Target, a DUF2271 domain-containing protein from Flavobacteriales: MKTGILSILILTLFGLTNEKTDNSKGFECSIVATKSTYEIGETPEITVAIKNNSGKDIYLIGSLDASEKQWRSPYCYFNIEKPKNDSLPITGRCGNMNSLRKEDFKLVKSGEIFNPYQSIDGYGFFGSYEIGRKENFQNPGKYKITFHYSTKSTKLDDYLGDGSENTELRELFNKMPNIELTSNTIEIEIKK

Starting design, a 63-residue minibinder: MEEVKRELERDLEEAFEESKNSEEFFKKAKRVIREIVEENDLSEEEKRYIFSVFYERVFEYLR

Predicted complex (target, then binder):
Amino acid sequence: MKTGILSILILTLFGLTNEKTDNSKGFECSIVATKSTYEIGETPEITVAIKNNSGKDIYLIGSLDASEKQWRSPYCYFNIEKPKNDSLPITGRCGNMNSLRKEDFKLVKSGEIFNPYQSIDGYGFFGSYEIGRKENFQNPGKYKITFHYSTKSTKLDDYLGDGSENTELRELFNKMPNIELTSNTIEIEIKK
Amino acid sequence: MEEVKRELERDLEEAFEESKNSEEFFKKAKRVIREIVEENDLSEEEKRYIFSVFYERVFEYLR
Repeated sequence: MKTGILSILILTLFGLTNEKTDNSKGFECSIVATKSTYEIGETPEITVAIKNNSGKDIYLIGSLDASEKQWRSPYCYFNIEKPKNDSLPITGRCGNMNSLRKEDFKLVKSGEIFNPYQSIDGYGFFGSYEIGRKENFQNPGKYKITFHYSTKSTKLDDYLGDGSENTELRELFNKMPNIELTSNTIEIEIKK
Repeated sequence: MEEVKRELERDLEEAFEESKNSEEFFKKAKRVIREIVEENDLSEEEKRYIFSVFYERVFEYLR
């Protein structure tokens, strides 16, 4: 009877699972600011926490030189909904994307929190370049801010910068979950 | 590690109690974690753990 049909259905179902396996449910992404009201041109200091609730130890990569521009994976950026649309011109040119290193993969054990902006030395709190641009916060009004983190690219080449892959990088890459996370939305207000 | 964790939690609680607002607390909290890491010869795994504790507590205080 339908042995070929059953095989086709099984392959189709299995193929869909392989192409779009999304591990995002195992992770919680949160942001918080230190206050809700700011002066014109003041920039908010925002802390990012990605909690690993997956039940497995995994690796993640922090913000890399091109991650906020989405020129390089992982994507790691804020979305800022401004009270007035005043898109800023692109002023700087950065062509150098440092080679990916094994140290860029951060182990995140089950239950632990990862901050993609934490420095390699472990005690710096570097904000996003985009959040740090005071030109984004020149108009009085309410701003809605959301953070996004994505490892959806399945190709290590999208992470390498000007480096080349090797066995060690491949092994670490294989321990990185396929996730696309959106944080809570915070609202801040710029007063006159 | 348990002693370092307790020191961190104690110092963060003190920073929270001494601070007038969340902005002042976060400035002190950054100093606290920096000093704990500098005062203890922590491995990379230990640093990862202690920073995970730090962010969890800071988020609890800032919410």

The site combines target strands (Ser30 to Ala33, Thr47 to Ala49, Lys106, Leu107, Glu112 to Phe114) with loop residues including Thr34, Lys35, Glu45, Lys109 and Gln118. The binder meets it with helices 2 and 3. All structures and binding effects here come from a prediction model, not from experiments. Each variant is compared with the baseline, meaning the best design so far.

## Variant 1: S22G

Binder Ser22, in helix 2, rests against target Thr34. With glycine there, predicted binding is improved. Gly22 only grazes Thr34, while binder Leu62 now packs against it, so removing the side chain may let the helices settle closer. S22G enters the baseline.

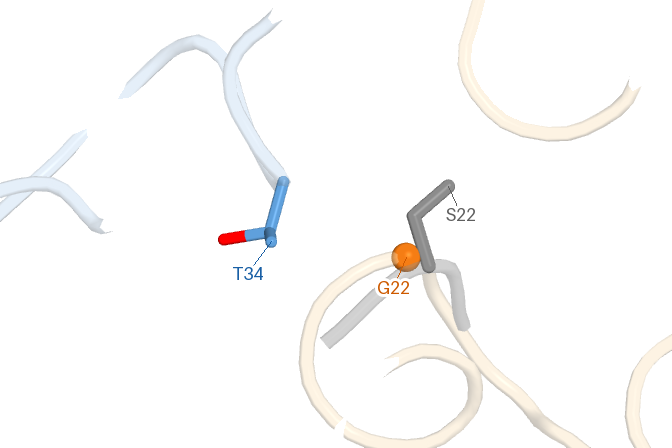
S22G beside target Thr34, with the old side chain gray, the new one orange and target residues blue. Dashes in these pictures mark polar contacts in a single prediction; some don't hold up in repeat predictions, and the text doesn't count them.

## Variant 2: E23Y

Binder Glu23 forms a salt bridge with target Lys35 and a backbone hydrogen bond with Thr34, and lies near the like-charged Glu42. The tyrosine variant ranks far lower, and the model cannot place it reliably. Losing the charge while adding a bulky ring probably suits this polar patch poorly.

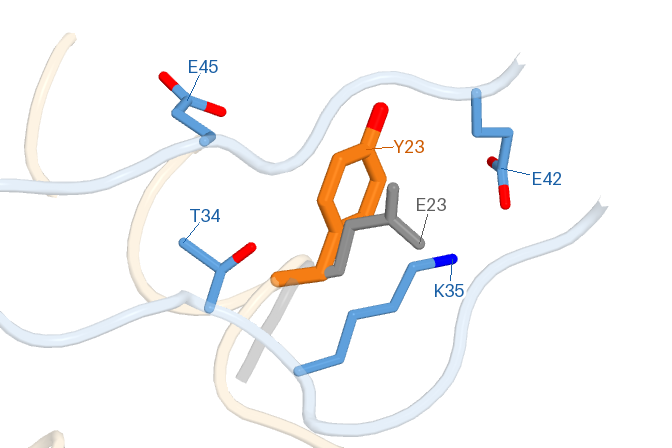
E23Y with target Thr34, Lys35, Glu42 and Glu45.

## Variant 3: G22E and F59Y

Binder Gly22 skims target Thr34, and Phe59 in helix 3 lies across the target strands at Ser30 to Val32 and Thr47 to Ala49. The pair scores far below the baseline, with no trustworthy binding arrangement. Glutamate could crowd Thr34, or the tyrosine hydroxyl could be buried without a partner, but the effects cannot be separated.

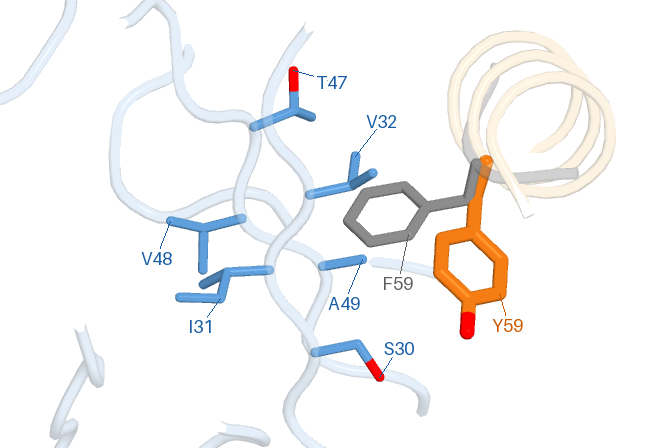
F59Y, overlaid on the earlier design's pose, with target Ser30 to Val32 and Thr47 to Ala49.

## Variant 4: E23Q and S52E

Binder Glu23 pairs with target Lys35, while Ser52 sits against target Glu112 and hydrogen-bonds to the Ile113 backbone. Predicted binding is sharply reduced, and the complex becomes uncertain. Gln23 cannot form a salt bridge and Glu52 would bring a negative charge toward Glu112, so either mutation might be responsible.

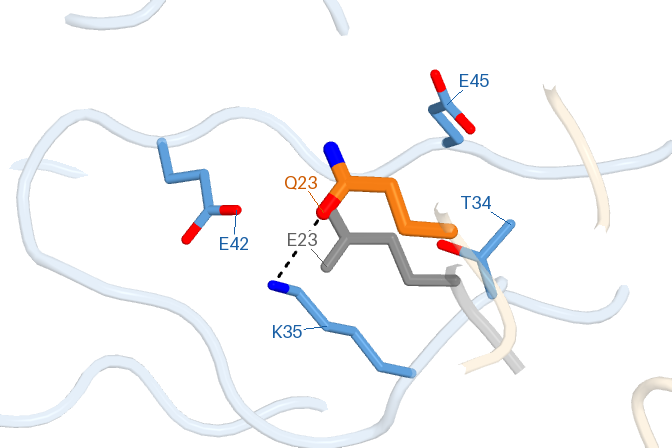
E23Q with target Thr34, Lys35, Glu42 and Glu45.

## Variant 5: F51K

Binder Phe51 packs against target Gln118. Lysine in its place ranks lower. Lys51 reaches target Ile120 and forms a salt bridge with Asp121, but binder Tyr55 loses its hydrogen bond to Gln118 and Arg48 stops packing on target Lys109. An exposed charge pair apparently does not make up for the ring and these neighboring contacts.

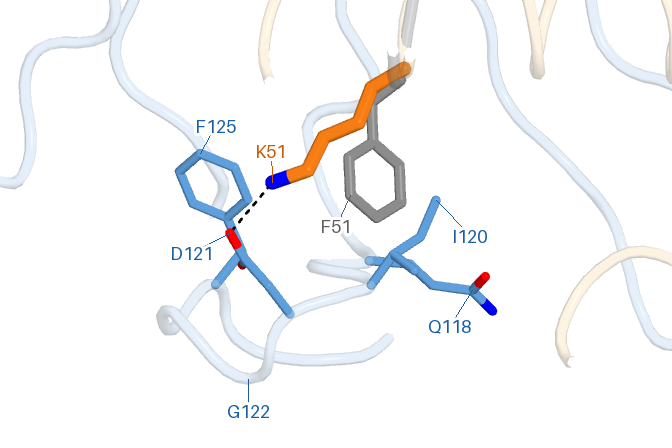
F51K with target Gln118, Ile120, Asp121, Gly122 and Phe125.

## Variant 6: E38H and Y49S

Binder Glu38 has no consistent target contact, and Tyr49 only brushes target Glu112. This variant scores above the baseline, and both mutations are kept. His38 stays clear of the target and Ser49 remains a marginal contact. Binder Arg48 moves away from target Lys109, perhaps easing repulsion, but also loses its salt bridge to Glu112. The contacts do not clearly explain the gain or assign it to either mutation.

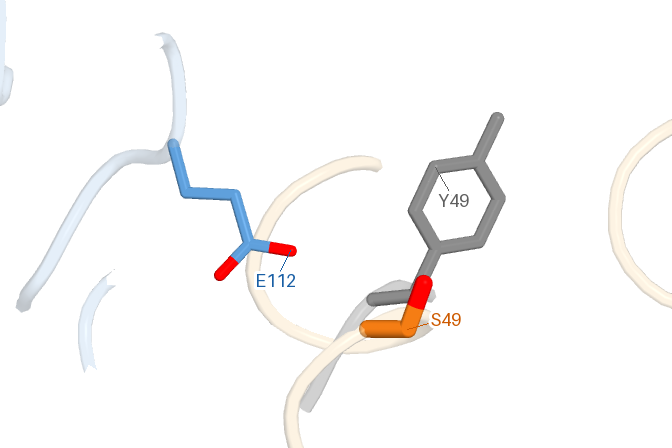
Y49S beside target Glu112.

## Variant 7: I33A

Binder Ile33, in helix 2, leans on target Ile120. With alanine, predicted binding is essentially unchanged. Ala33 hardly reaches Ile120, but binder Tyr55 now packs against it and Arg34 hydrogen-bonds to its backbone, which may compensate. The baseline keeps Ile33.

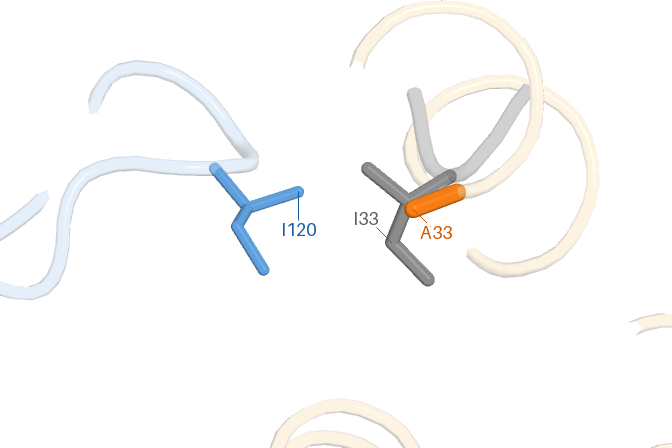
I33A beside target Ile120.

## Variant 8: F59D

Binder Phe59 covers target Ser30, Ile31, Val32 and Ala49. The aspartate variant ranks far lower and has no dependable docked position. Aspartate is too short to cover this largely nonpolar surface, and stripping water from its charge would be costly, so the ring likely serves as an anchor.

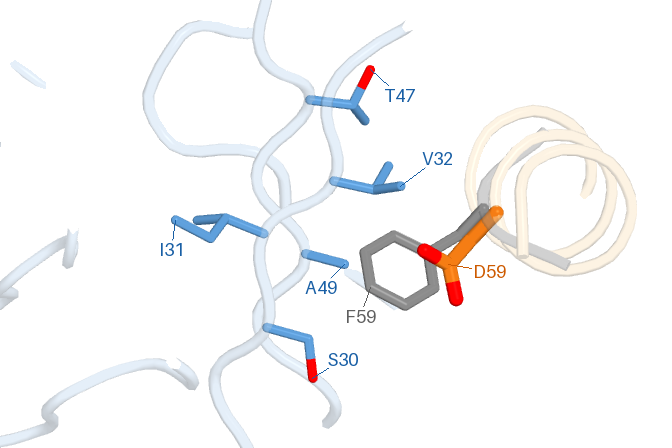
F59D, overlaid on the earlier design's pose, with target Ser30, Ile31, Val32, Thr47 and Ala49.

## Variant 9: S52F

Binder Ser52 nestles against target Glu112 and bonds to the backbone of Ile113. Phenylalanine here scores far below the baseline, leaving the model unsure how the chains meet. The ring cannot supply serine's hydrogen bond and probably does not fit so close to the strand. Tight space would also fit the result for the S52E pair.

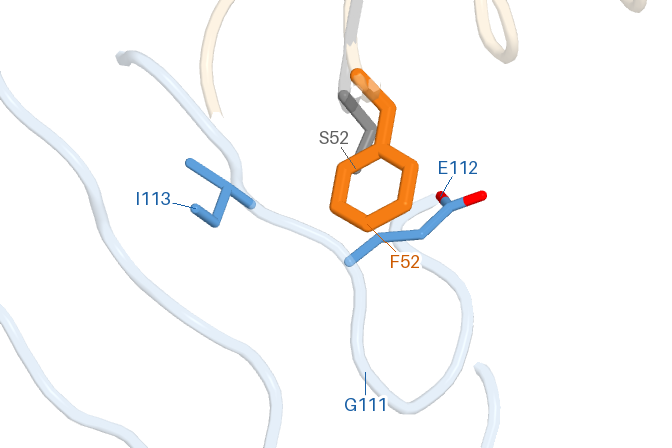
S52F with target Gly111, Glu112 and Ile113.

## Variant 10: G22Y

Binder Gly22 makes only glancing contact with target Thr34. Tyrosine leaves predicted binding greatly reduced. Tyr22 does pack on Thr34, and binder Glu56 gains a salt bridge to target Lys51, but binder Leu62 loses Thr34. With glycine also outranking serine, the likely lesson is that bulk here obstructs a better fit.

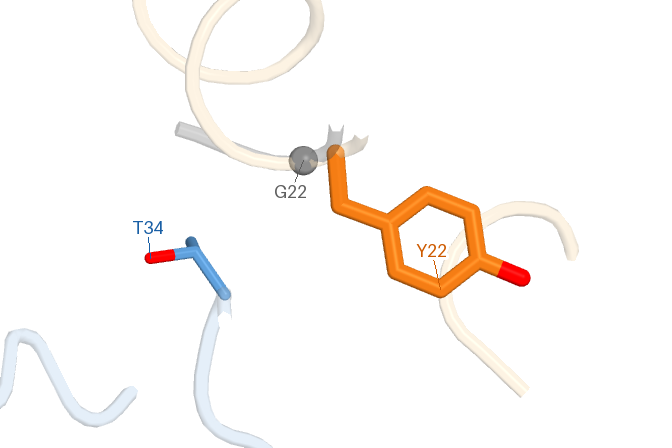
G22Y beside target Thr34.

## Variant 11: V37I and E44D

Neither binder Val37, in helix 2, nor Glu44, in helix 3, touches the target consistently. The double mutant ranks higher and becomes the baseline. Ile37 still makes no regular contact, while Asp44 and binder Lys47 now pack against target Ile120. Closer contact with that loop may help, as might better packing within the binder, but neither mutation is tested alone.

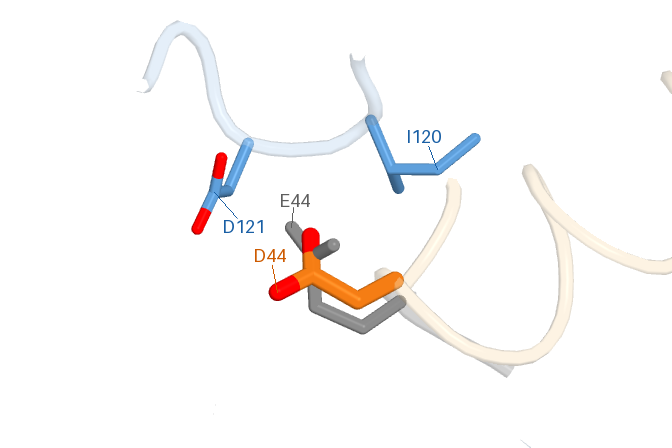
E44D with target Ile120 and Asp121.

## Variant 12: R48Y and F59W

Binder Arg48 lightly touches target Leu107 and Ile120, and Phe59 spans the strand patch around Val32 and Ala49. Together the mutations score far below the baseline.

Tyr48 packs on target Lys106, Phe114 and Gln118, while Trp59 keeps Ser30, Val32 and Ala49 but loses Ile31, Thr47 and Val48. Binder Tyr55 loses its hydrogen bonds to target Asn115 and Gln118, and Asp44 leaves Ile120. Either larger ring could be pushing helix 3 out of place.

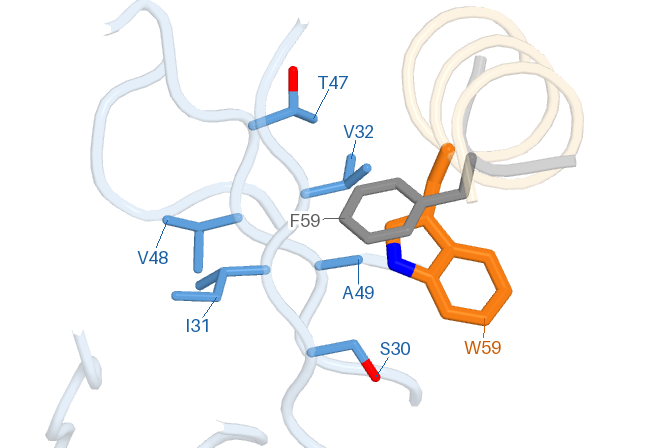
F59W with target Ser30 to Val32 and Thr47 to Ala49.

## Variant 13: R48Q

Binder Arg48 again starts with faint contacts to target Leu107 and Ile120. With glutamine, predicted binding is improved, and the mutation is carried forward.

Gln48 itself only grazes target Lys106, Leu107, Glu112 and Phe114. Nearby, binder Lys47 forms a salt bridge with Asp121, Ser49 hydrogen-bonds to Glu112, and Ile33 packs on Ile120. In exchange, Asp44 and Lys47 leave Ile120, and Tyr55 loses its bond to Gln118. A smaller, neutral side chain plausibly sits more easily near the target's lysines.

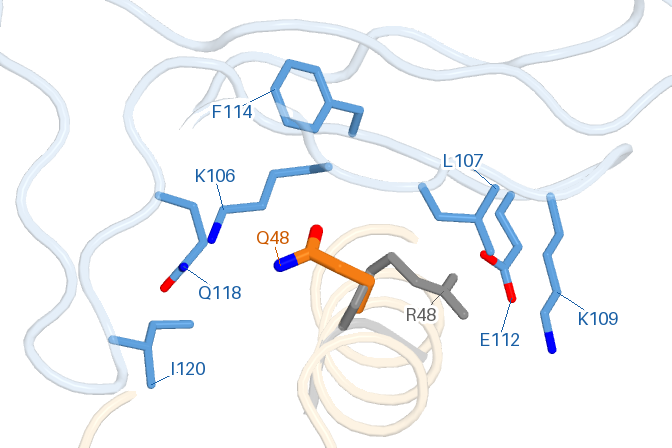
R48Q with target Lys106, Leu107, Lys109, Glu112, Phe114, Gln118 and Ile120.

## Variant 14: E23Q and S49D

Binder Glu23 holds its salt bridge to target Lys35, and Ser49 its hydrogen bond to target Glu112. This combination ranks lower.

Gln23 hydrogen-bonds to Lys35 and Glu42 instead. Asp49 pairs with target Lys109 but sits near the like-charged Glu112, and binder Ser52 stops packing on Ile113. Either trade could account for the drop. Because Gln23 permits a docked complex here, S52E looks the likelier problem in variant 4.

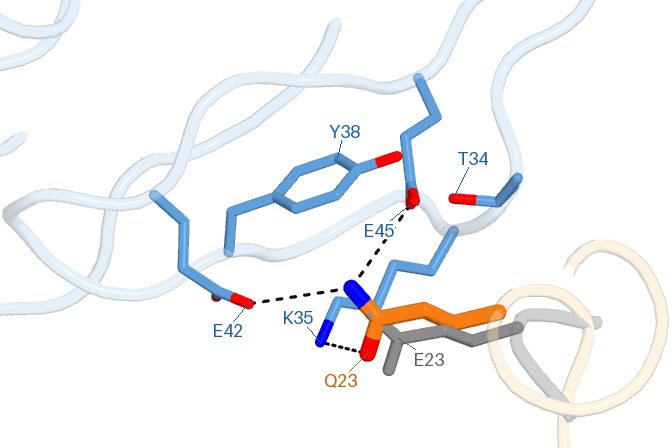
E23Q with target Thr34, Lys35, Tyr38, Glu42 and Glu45.

## Variant 15: E45L and S49F

Binder Glu45 packs against target Leu107, and Ser49 bonds to target Glu112. After both mutations, predicted binding is heavily reduced.

Leu45 still contacts Leu107, but Phe49 merely skims Glu112. Binder Lys47 loses its salt bridge to Asp121 and Phe54 leaves Ile120, although Glu23 and Tyr55 regain hydrogen bonds to Thr34 and Gln118. Nonpolar side chains may be a poor match for this charged edge, though their separate effects are unknown.

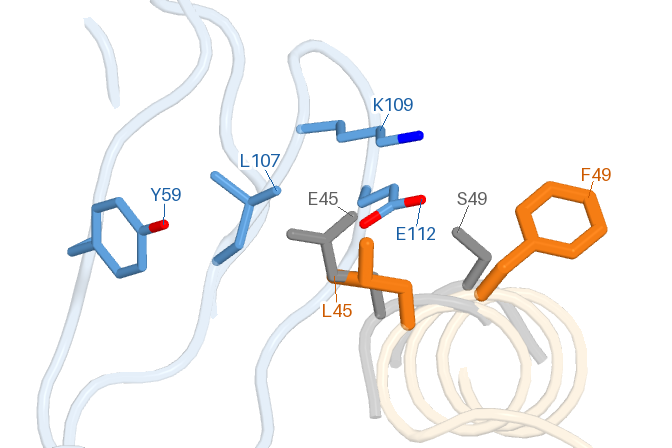
E45L and S49F with target Tyr59, Leu107, Lys109 and Glu112.

## What the target wants

The best design is variant 13, carrying S22G, V37I, E38H, E44D, R48Q and Y49S. It ranks far higher than the start, and its interface is predicted with confidence.

Final sequence: MEEVKRELERDLEEAFEESKNGEEFFKKAKRVIREIIHENDLSDEEKQSIFSVFYERVFEYLR

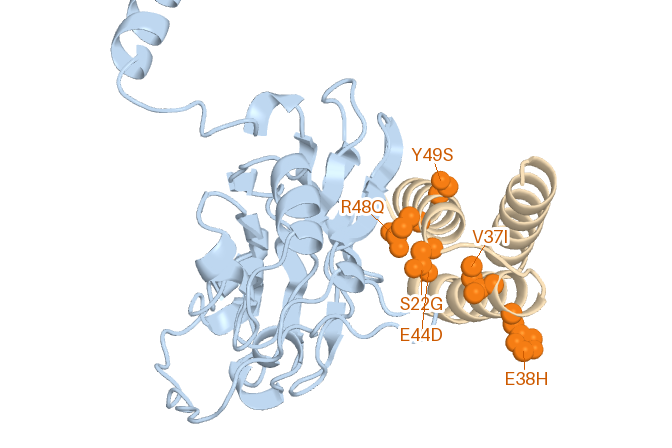
The final complex, with the target pale blue, the binder pale orange and side chains that differ from the start as orange spheres.

The predictions favor an aromatic center on binder helix 3, with Phe59 over the target strands around Val32 and Ala49, and Phe51 against Gln118 and Ile120. Tyr55 and Leu62 extend this surface, though neither is tested by mutation. Close approaches favor small binder residues: glycine at 22 beside target Thr34, and serine at 52, bonded to the Ile113 backbone.

Around the rim, the modelled preference is for polar side chains. Binder Glu23 pairs with target Lys35, Lys30 with Glu45 and Lys47 with Asp121, while neutral Gln48 and Ser49 face the mixed charges around Lys109 and Glu112. Binder position 33 tolerates alanine.

The predictions argue against large rings at binder positions 22, 23 and 52, and against swapping Phe51 for lysine or Phe59 for aspartate. Tyrosine or tryptophan at 59 and acids at 49 or 52 also look unfavorable, although those appear only in paired mutations.